The target is N-(5'-phosphoribosyl)anthranilate isomerase from Burkholderiales.

Target sequence: MTDRDLHRTRIKLCGLSRQADVEHAVELGADAVGFVFYPPSPRSVSVSQAVELTRYVPPLVSSVGLFVNATPEWIREVTSVVPLTLLQFHGDETPEQCAELAAIAGLPYWRAVRVGPDAAASDLLESSLNYAAADGILLDALVEGFGGGGRVFDWSFIPTDLGHRAVLSGGLNAQNVSEAIRRVRPYAVDVSSGIEVPGAKGVKDPARMAAFVRAVRAADAE

Starting minibinder sequence: MSDRRELLRNVERDLRRRARQYRAYGISLESFARDVEQDWINDFVENPELYDVFLEVLDEESRE

Co-folded model of the target and the binder:
């Protein structure tokens, strides 16, 4: 690695709801931690919970708020008291809605785009153009057909010249992230369920968190 | 043995709660199914019995 471009894949550990999980994510060197402000999610946090949890996030780690079809009022309520540094829009928000919501918060944002196994590079390029104002595009790889033989997602179709800082997400874990990095060369990777205690959504497993971070670092060193 | 049975029972309870939350927020059963499959893929690979629990919950919710 001595004469490489000093490239490193950034790491976002998302869906944190416990102080111990936030502290561990920071200790492992995560670039960002994510908090879910979507009550139907098992990972959701209240405003008061998020205020407390963000006290454990130091200045060089980004605190990301994940929203799904939030109202302007909800965005204002959360962002007026929780010191978030980035928004993630993960619902059906249009480019105009993303811009409106981000303006209320005065924050940059990532737009999540769902990517099915039959998606084409042209679909991703179109999405990138539609959300050109976003500060990044998060590619949420959708799982299909588990009952038909397990997870199948081909990372190789994702173009390296997408025109945004691409964030790879969806089904990542310590066992598959290095291949995803090799194929996609993303700006960042994002993980939630892949670092959780089996069967317990919203509760992170410290050993799985460490394994994920190690796998990302190892892929960068290749 | 009792640990596995407790796991299945806890997961079933959590999935039913999530289905009720989705219904309360007007979110479709299709979206519930897609979100759960996405969220639980690693769990289903590691513990295929959990997928059977999910299918049972989905079937019961579809009859509503």

All structures and binding outcomes here are computational predictions, and none has been measured.

Is I27M predicted to make a better binder? The binder's Ile27 sits in a loop and rests against the target's Pro40.

Result: No, it is predicted to be worse, so the starting design remains the parent, the best design so far. Methionine reaches the target's Tyr38 as well as Pro40, but the added contact may not repay the cost of ordering a more flexible side chain.

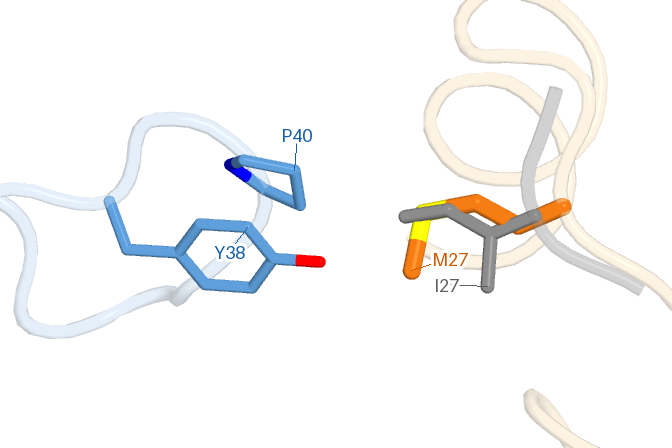
I27M beside Tyr38 and Pro40, with the old side chain gray, the new one orange and target residues blue. Here and below, any dashes link polar atoms that lie close in one sampled model; some don't hold up in repeat predictions, and the text doesn't count them.

Would Q38N hurt the modelled grip? Gln38, in the binder's second helix, hydrogen bonds to the target's Asp140 and to the backbone of Ala141 and Val143, while lying against Leu142.

Result: Yes, predicted binding weakens. Asparagine keeps the Leu142 contact but loses the hydrogen bonds. It offers the same amide on a side chain one carbon shorter, which probably leaves those partners out of reach.

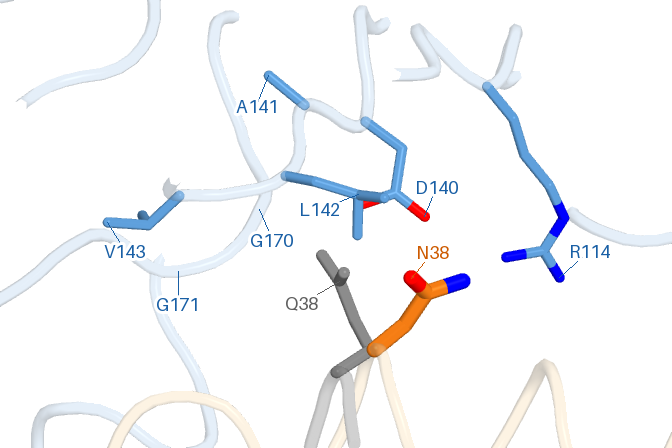
Q38N with the target's Asp140, Ala141, Leu142 and Val143.

What would you expect from N42E? The binder's Asn42, a turn further along that helix, hydrogen bonds to the target's Asn173.

Result: Expect roughly unchanged binding, and the parent stays. Glutamate keeps the bond to Asn173, while the binder's Gln38 loses its bond to the target's Ala141 backbone. Either polar side chain seems able to serve here.

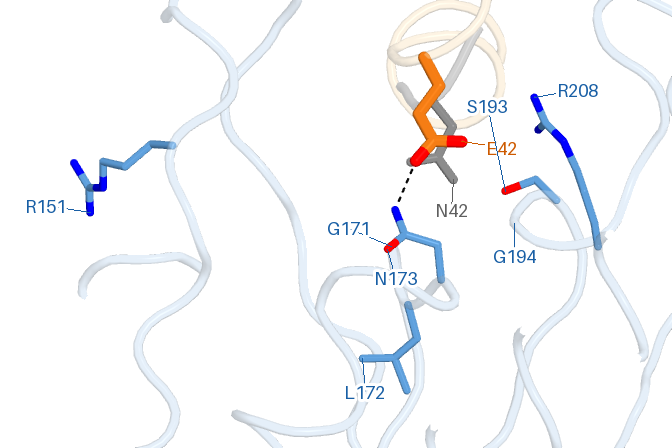
N42E with the target's Asn173, Ser193, Gly194 and Arg208.

True or false: R34Y costs some predicted binding. Arg34, in the binder's second helix, lies close to another positive charge, the target's Arg114.

Result: True, predicted binding falls. Removing a like-charge pairing sounds helpful, but the tyrosine cannot be placed with confidence, so the contacts do not explain the loss.

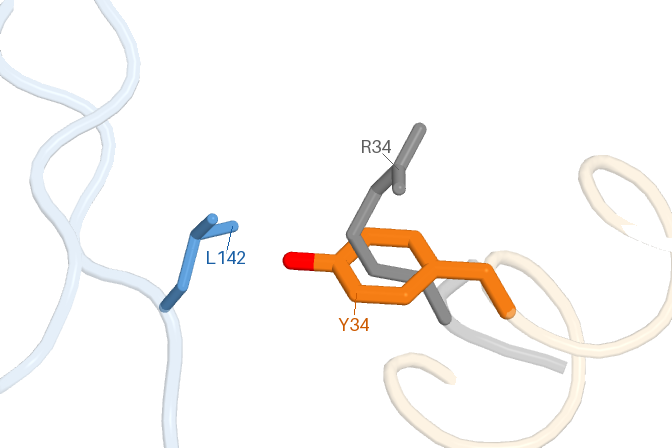
R34Y with the target's Leu142.

Is the D14E variant predicted to bind better? Asp14, in the binder's first helix, only grazes the target's Gly199.

Result: No, it is predicted to bind worse. Glutamate brushes the target's Pro42 instead, and the binder's Pro48 gains contact with the target's Phe146. Neither change gives a clear reason for the decline.

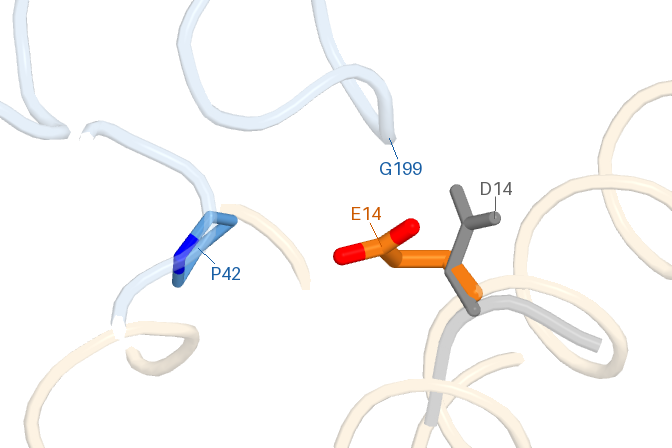
D14E with the target's Pro42 and Gly199.

Would Q38L loosen the predicted hold on the target? It puts a hydrophobic side chain in place of the binder's glutamine, which touches the target's Leu142 and bonds to Asp140 and the nearby backbone.

Result: Yes, binding is expected to weaken. Leucine only skims the target's Asp140, Leu142 and Ser193, and its side chain cannot hydrogen bond. New contacts from the binder's Arg34, Asp39 and Asn42 apparently do not replace the glutamine's polar fit.

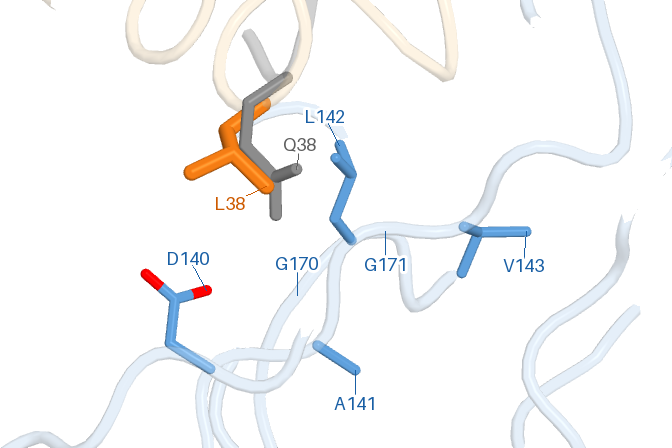
Q38L with the target's Asp140, Ala141, Leu142 and Val143.

What would you expect if E37R were applied? This reverses a charge on the binder's second helix, where Glu37 has no lasting contact with the target.

Result: Expect stronger binding, probably, and this variant becomes the parent. Arg37 has no lasting contact either, but the binder's Arg34 now leans on the target's Arg114. The binder's Asp39 also settles against the target's Arg43 and bonds to it through its own backbone. The benefit may therefore be indirect, through how the helix sits.

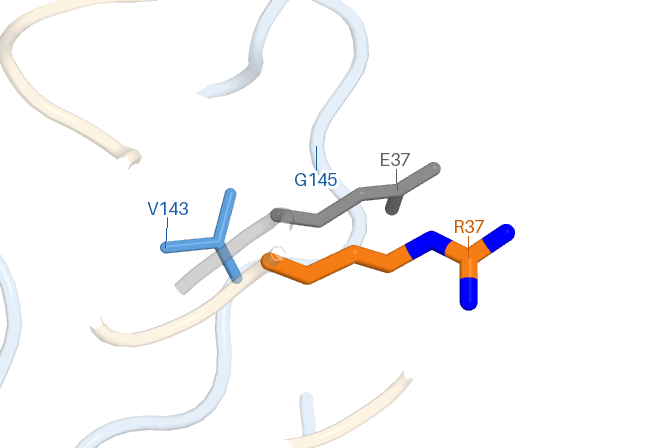
E37R with the target's Val143 and Gly145.

True or false: D43E gives up some computed binding. Asp43, in the binder's second helix, hydrogen bonds to the target's Gly199 backbone and forms a salt bridge with Lys201.

Result: True, and the predicted loss is large. Glutamate keeps both interactions, but the binder's Gln21 leaves the target's Pro40, and the binder's Asp39 loses its packing and backbone bond with the target's Arg43. Accommodating the longer acid may displace other parts of the binder.

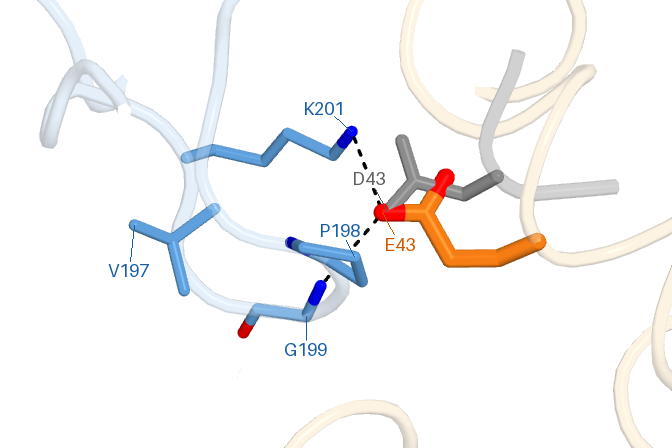
D43E with the target's Val197, Pro198, Gly199 and Lys201.

Is D39P predicted to improve on the parent? The binder's Asp39, within the second helix, nestles against the target's Arg43 in a salt bridge, and its backbone hydrogen bonds to Arg43 and Lys201.

Result: No, it is predicted to be far worse. The proline's modelled position is uncertain, so any reason rests on general chemistry. Proline has no charge for the salt bridge and no backbone amide hydrogen, and it may distort the helix.

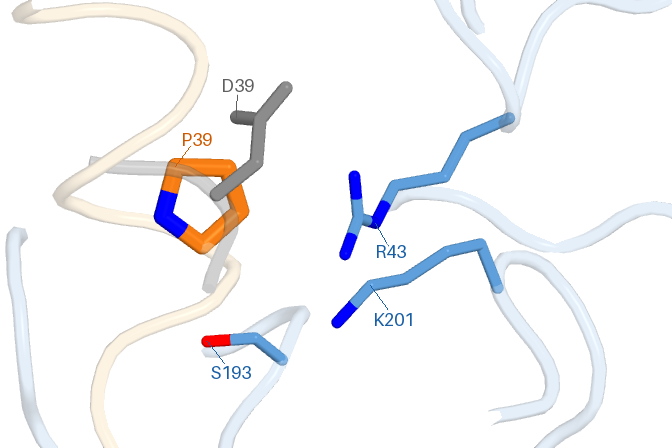
D39P with the target's Arg43, Ser193 and Lys201.

Would W40Y hurt the binder's modelled grip? Its Trp40, also in the second helix, lies against the target's Gly199 and Lys201.

Result: No, predicted binding improves, and W40Y joins E37R in the parent. Tyrosine keeps only the Lys201 contact, and the binder's Gln21 comes away from the target's Pro40. The smaller ring may fit more easily beside this target loop, though the contacts alone do not account for the gain.

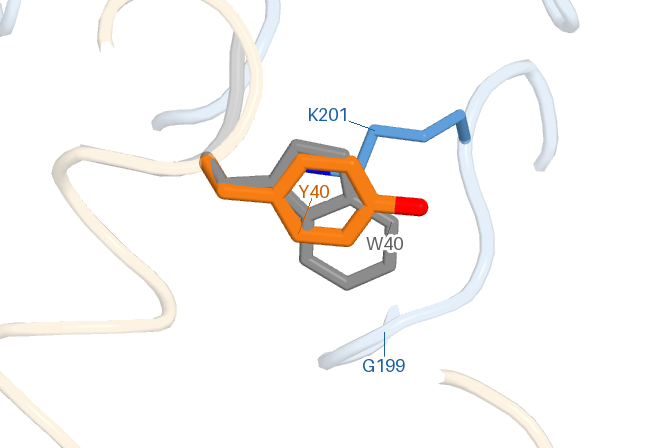
W40Y with the target's Gly199 and Lys201.

What should we expect from Y22E? Tyr22, in the binder's first helix, rests on the target's Pro40.

Result: Expect much weaker binding. Glutamate still touches Pro40, but touching says little about the quality of a contact. An aromatic face pairs well with a proline ring, whereas a carboxylate is costly to take out of water, which likely explains the difference.

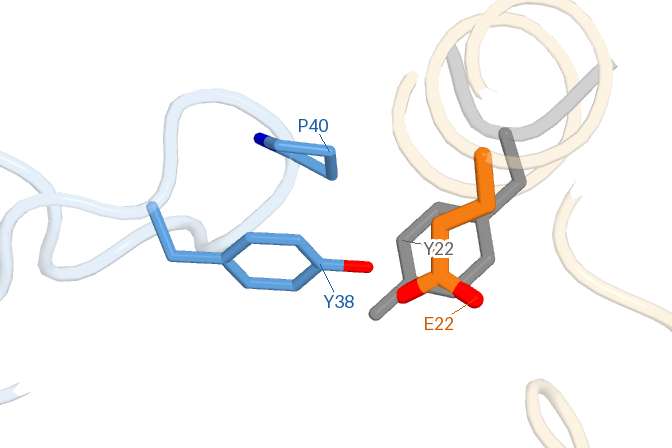
Y22E with the target's Tyr38 and Pro40.

True or false: R37S would cost the binder some predicted affinity. In the current parent, its Arg37 makes only glancing contact with the target's Val143.

Result: True, predicted affinity drops sharply. Serine finds no stable partner, and the backbone bond from the binder's Asp39 to the target's Arg43 disappears. That bond arrived with Arg37, suggesting that arginine helps seat the helix and that simply removing the original negative charge is not enough.

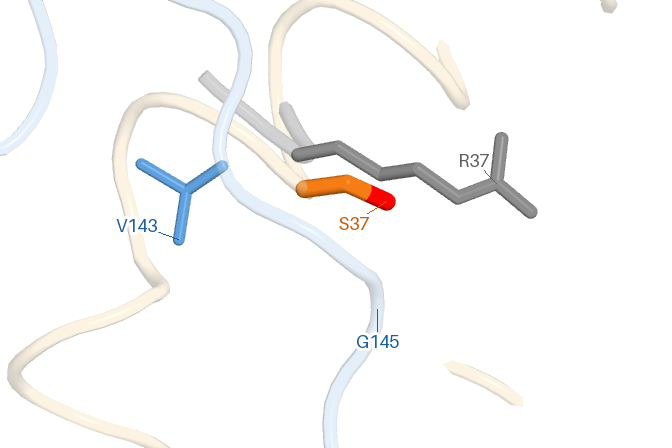
R37S with the target's Val143 and Gly145.

Is the R18T variant predicted to be the better binder? Arg18, in the binder's first helix, lies against the target's Pro42.

Result: Yes, it is predicted to be better, and R18T is carried into the parent. Threonine touches the target's Pro40 and Pro42 only lightly, but the binder's Gln21 returns to Pro40 and its Ile27 reaches the target's Tyr38. A smaller side chain may let these neighbors settle onto the target loop.

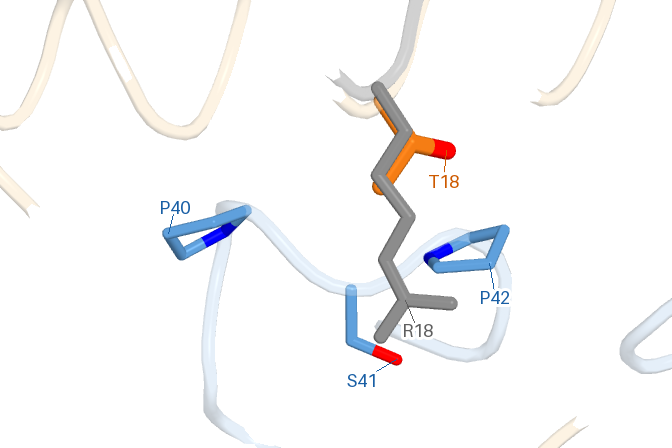
R18T with the target's Pro40, Ser41 and Pro42.

Would Q38W weaken the computed grip? In this parent, the binder's Gln38 bonds to the target's Asp140 and Ala141 backbone and touches Leu142.

Result: Yes, predicted binding weakens. Tryptophan bonds to Asp140 and presses against it and Leu142, and the binder's Asp35 gains a salt bridge with the target's Arg114. Yet the Ala141 backbone bond is gone, as with asparagine and leucine, which suggests that it is part of glutamine's advantage.

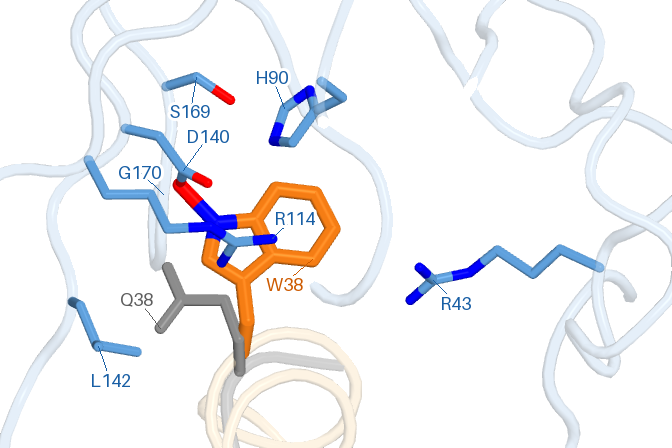
Q38W with the target's Arg114, Asp140 and Leu142.

What would you expect from D43E now that the parent also carries R18T+W40Y? The binder's Asp43 still engages the target's Gly199 backbone and Lys201, and it sits near the like-charged Glu196.

Result: Expect much weaker binding again. Glutamate keeps those interactions, remains near Glu196 and adds contact with the target's Pro198, but the binder's Val11 loses the target's Gly199. In both backgrounds, the extra length seems to preserve local bonds at the expense of contacts elsewhere.

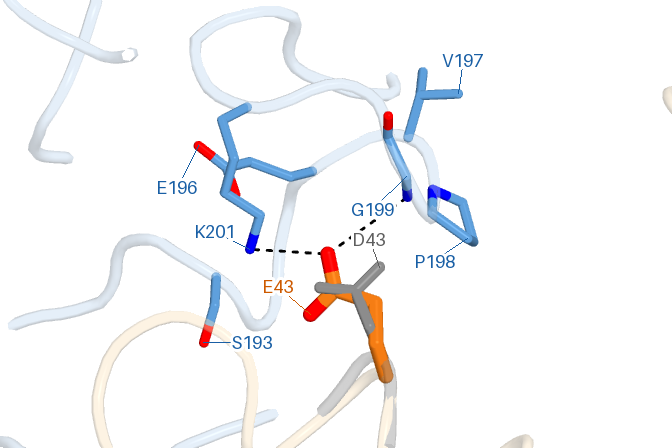
D43E with the target's Glu196, Pro198, Gly199 and Lys201.

The best design overall carries R18T+E37R+W40Y. It is predicted to bind far better than the starting design, and its interface is modelled with confidence.

Final sequence: MSDRRELLRNVERDLRRTARQYRAYGISLESFARDVRQDYINDFVENPELYDVFLEVLDEESRE

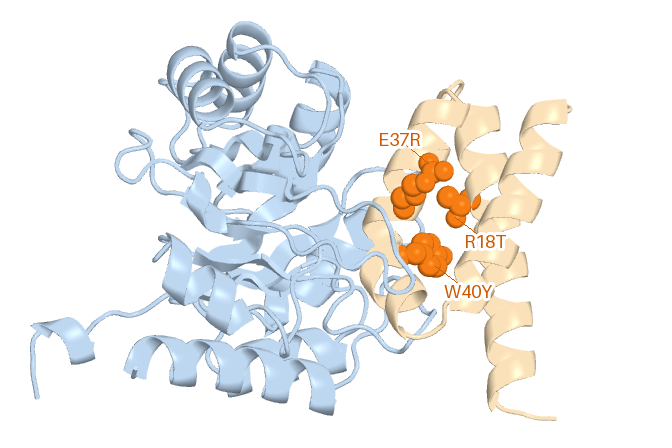
The final complex, with the target pale blue, the binder pale orange and the side chains of R18T+E37R+W40Y as orange spheres.

So what does this target want from a binder? The predictions favor a second helix with closely fitted polar side chains: Gln38 for the target's Asp140 and Ala141 backbone, Asp39 for its Arg43, and the short Asp43 for its Gly199 and Lys201. They prefer arginine at binder position 37 and tyrosine over tryptophan at 40, while 42 accepts asparagine or glutamate. Facing the target's proline-rich loop around Pro40, they favor the binder's aromatic Tyr22, branched Ile27 and small Thr18.

In the final model, the binder's Arg37, Ile41, Phe44 and Tyr51 also gather around the target's Phe146, and the binder's Glu46 pairs with the target's Arg208, although no trial isolates these contacts.

The predictions argue against lengthening the acids at binder positions 14 and 43, swapping Gln38 for a shorter, greasier or bulkier residue, and placing glutamate at 22, methionine at 27, tyrosine at 34, serine at 37 or proline at 39. They appear to reward side chains that let the rest of the interface settle, even when those side chains touch less of the target themselves.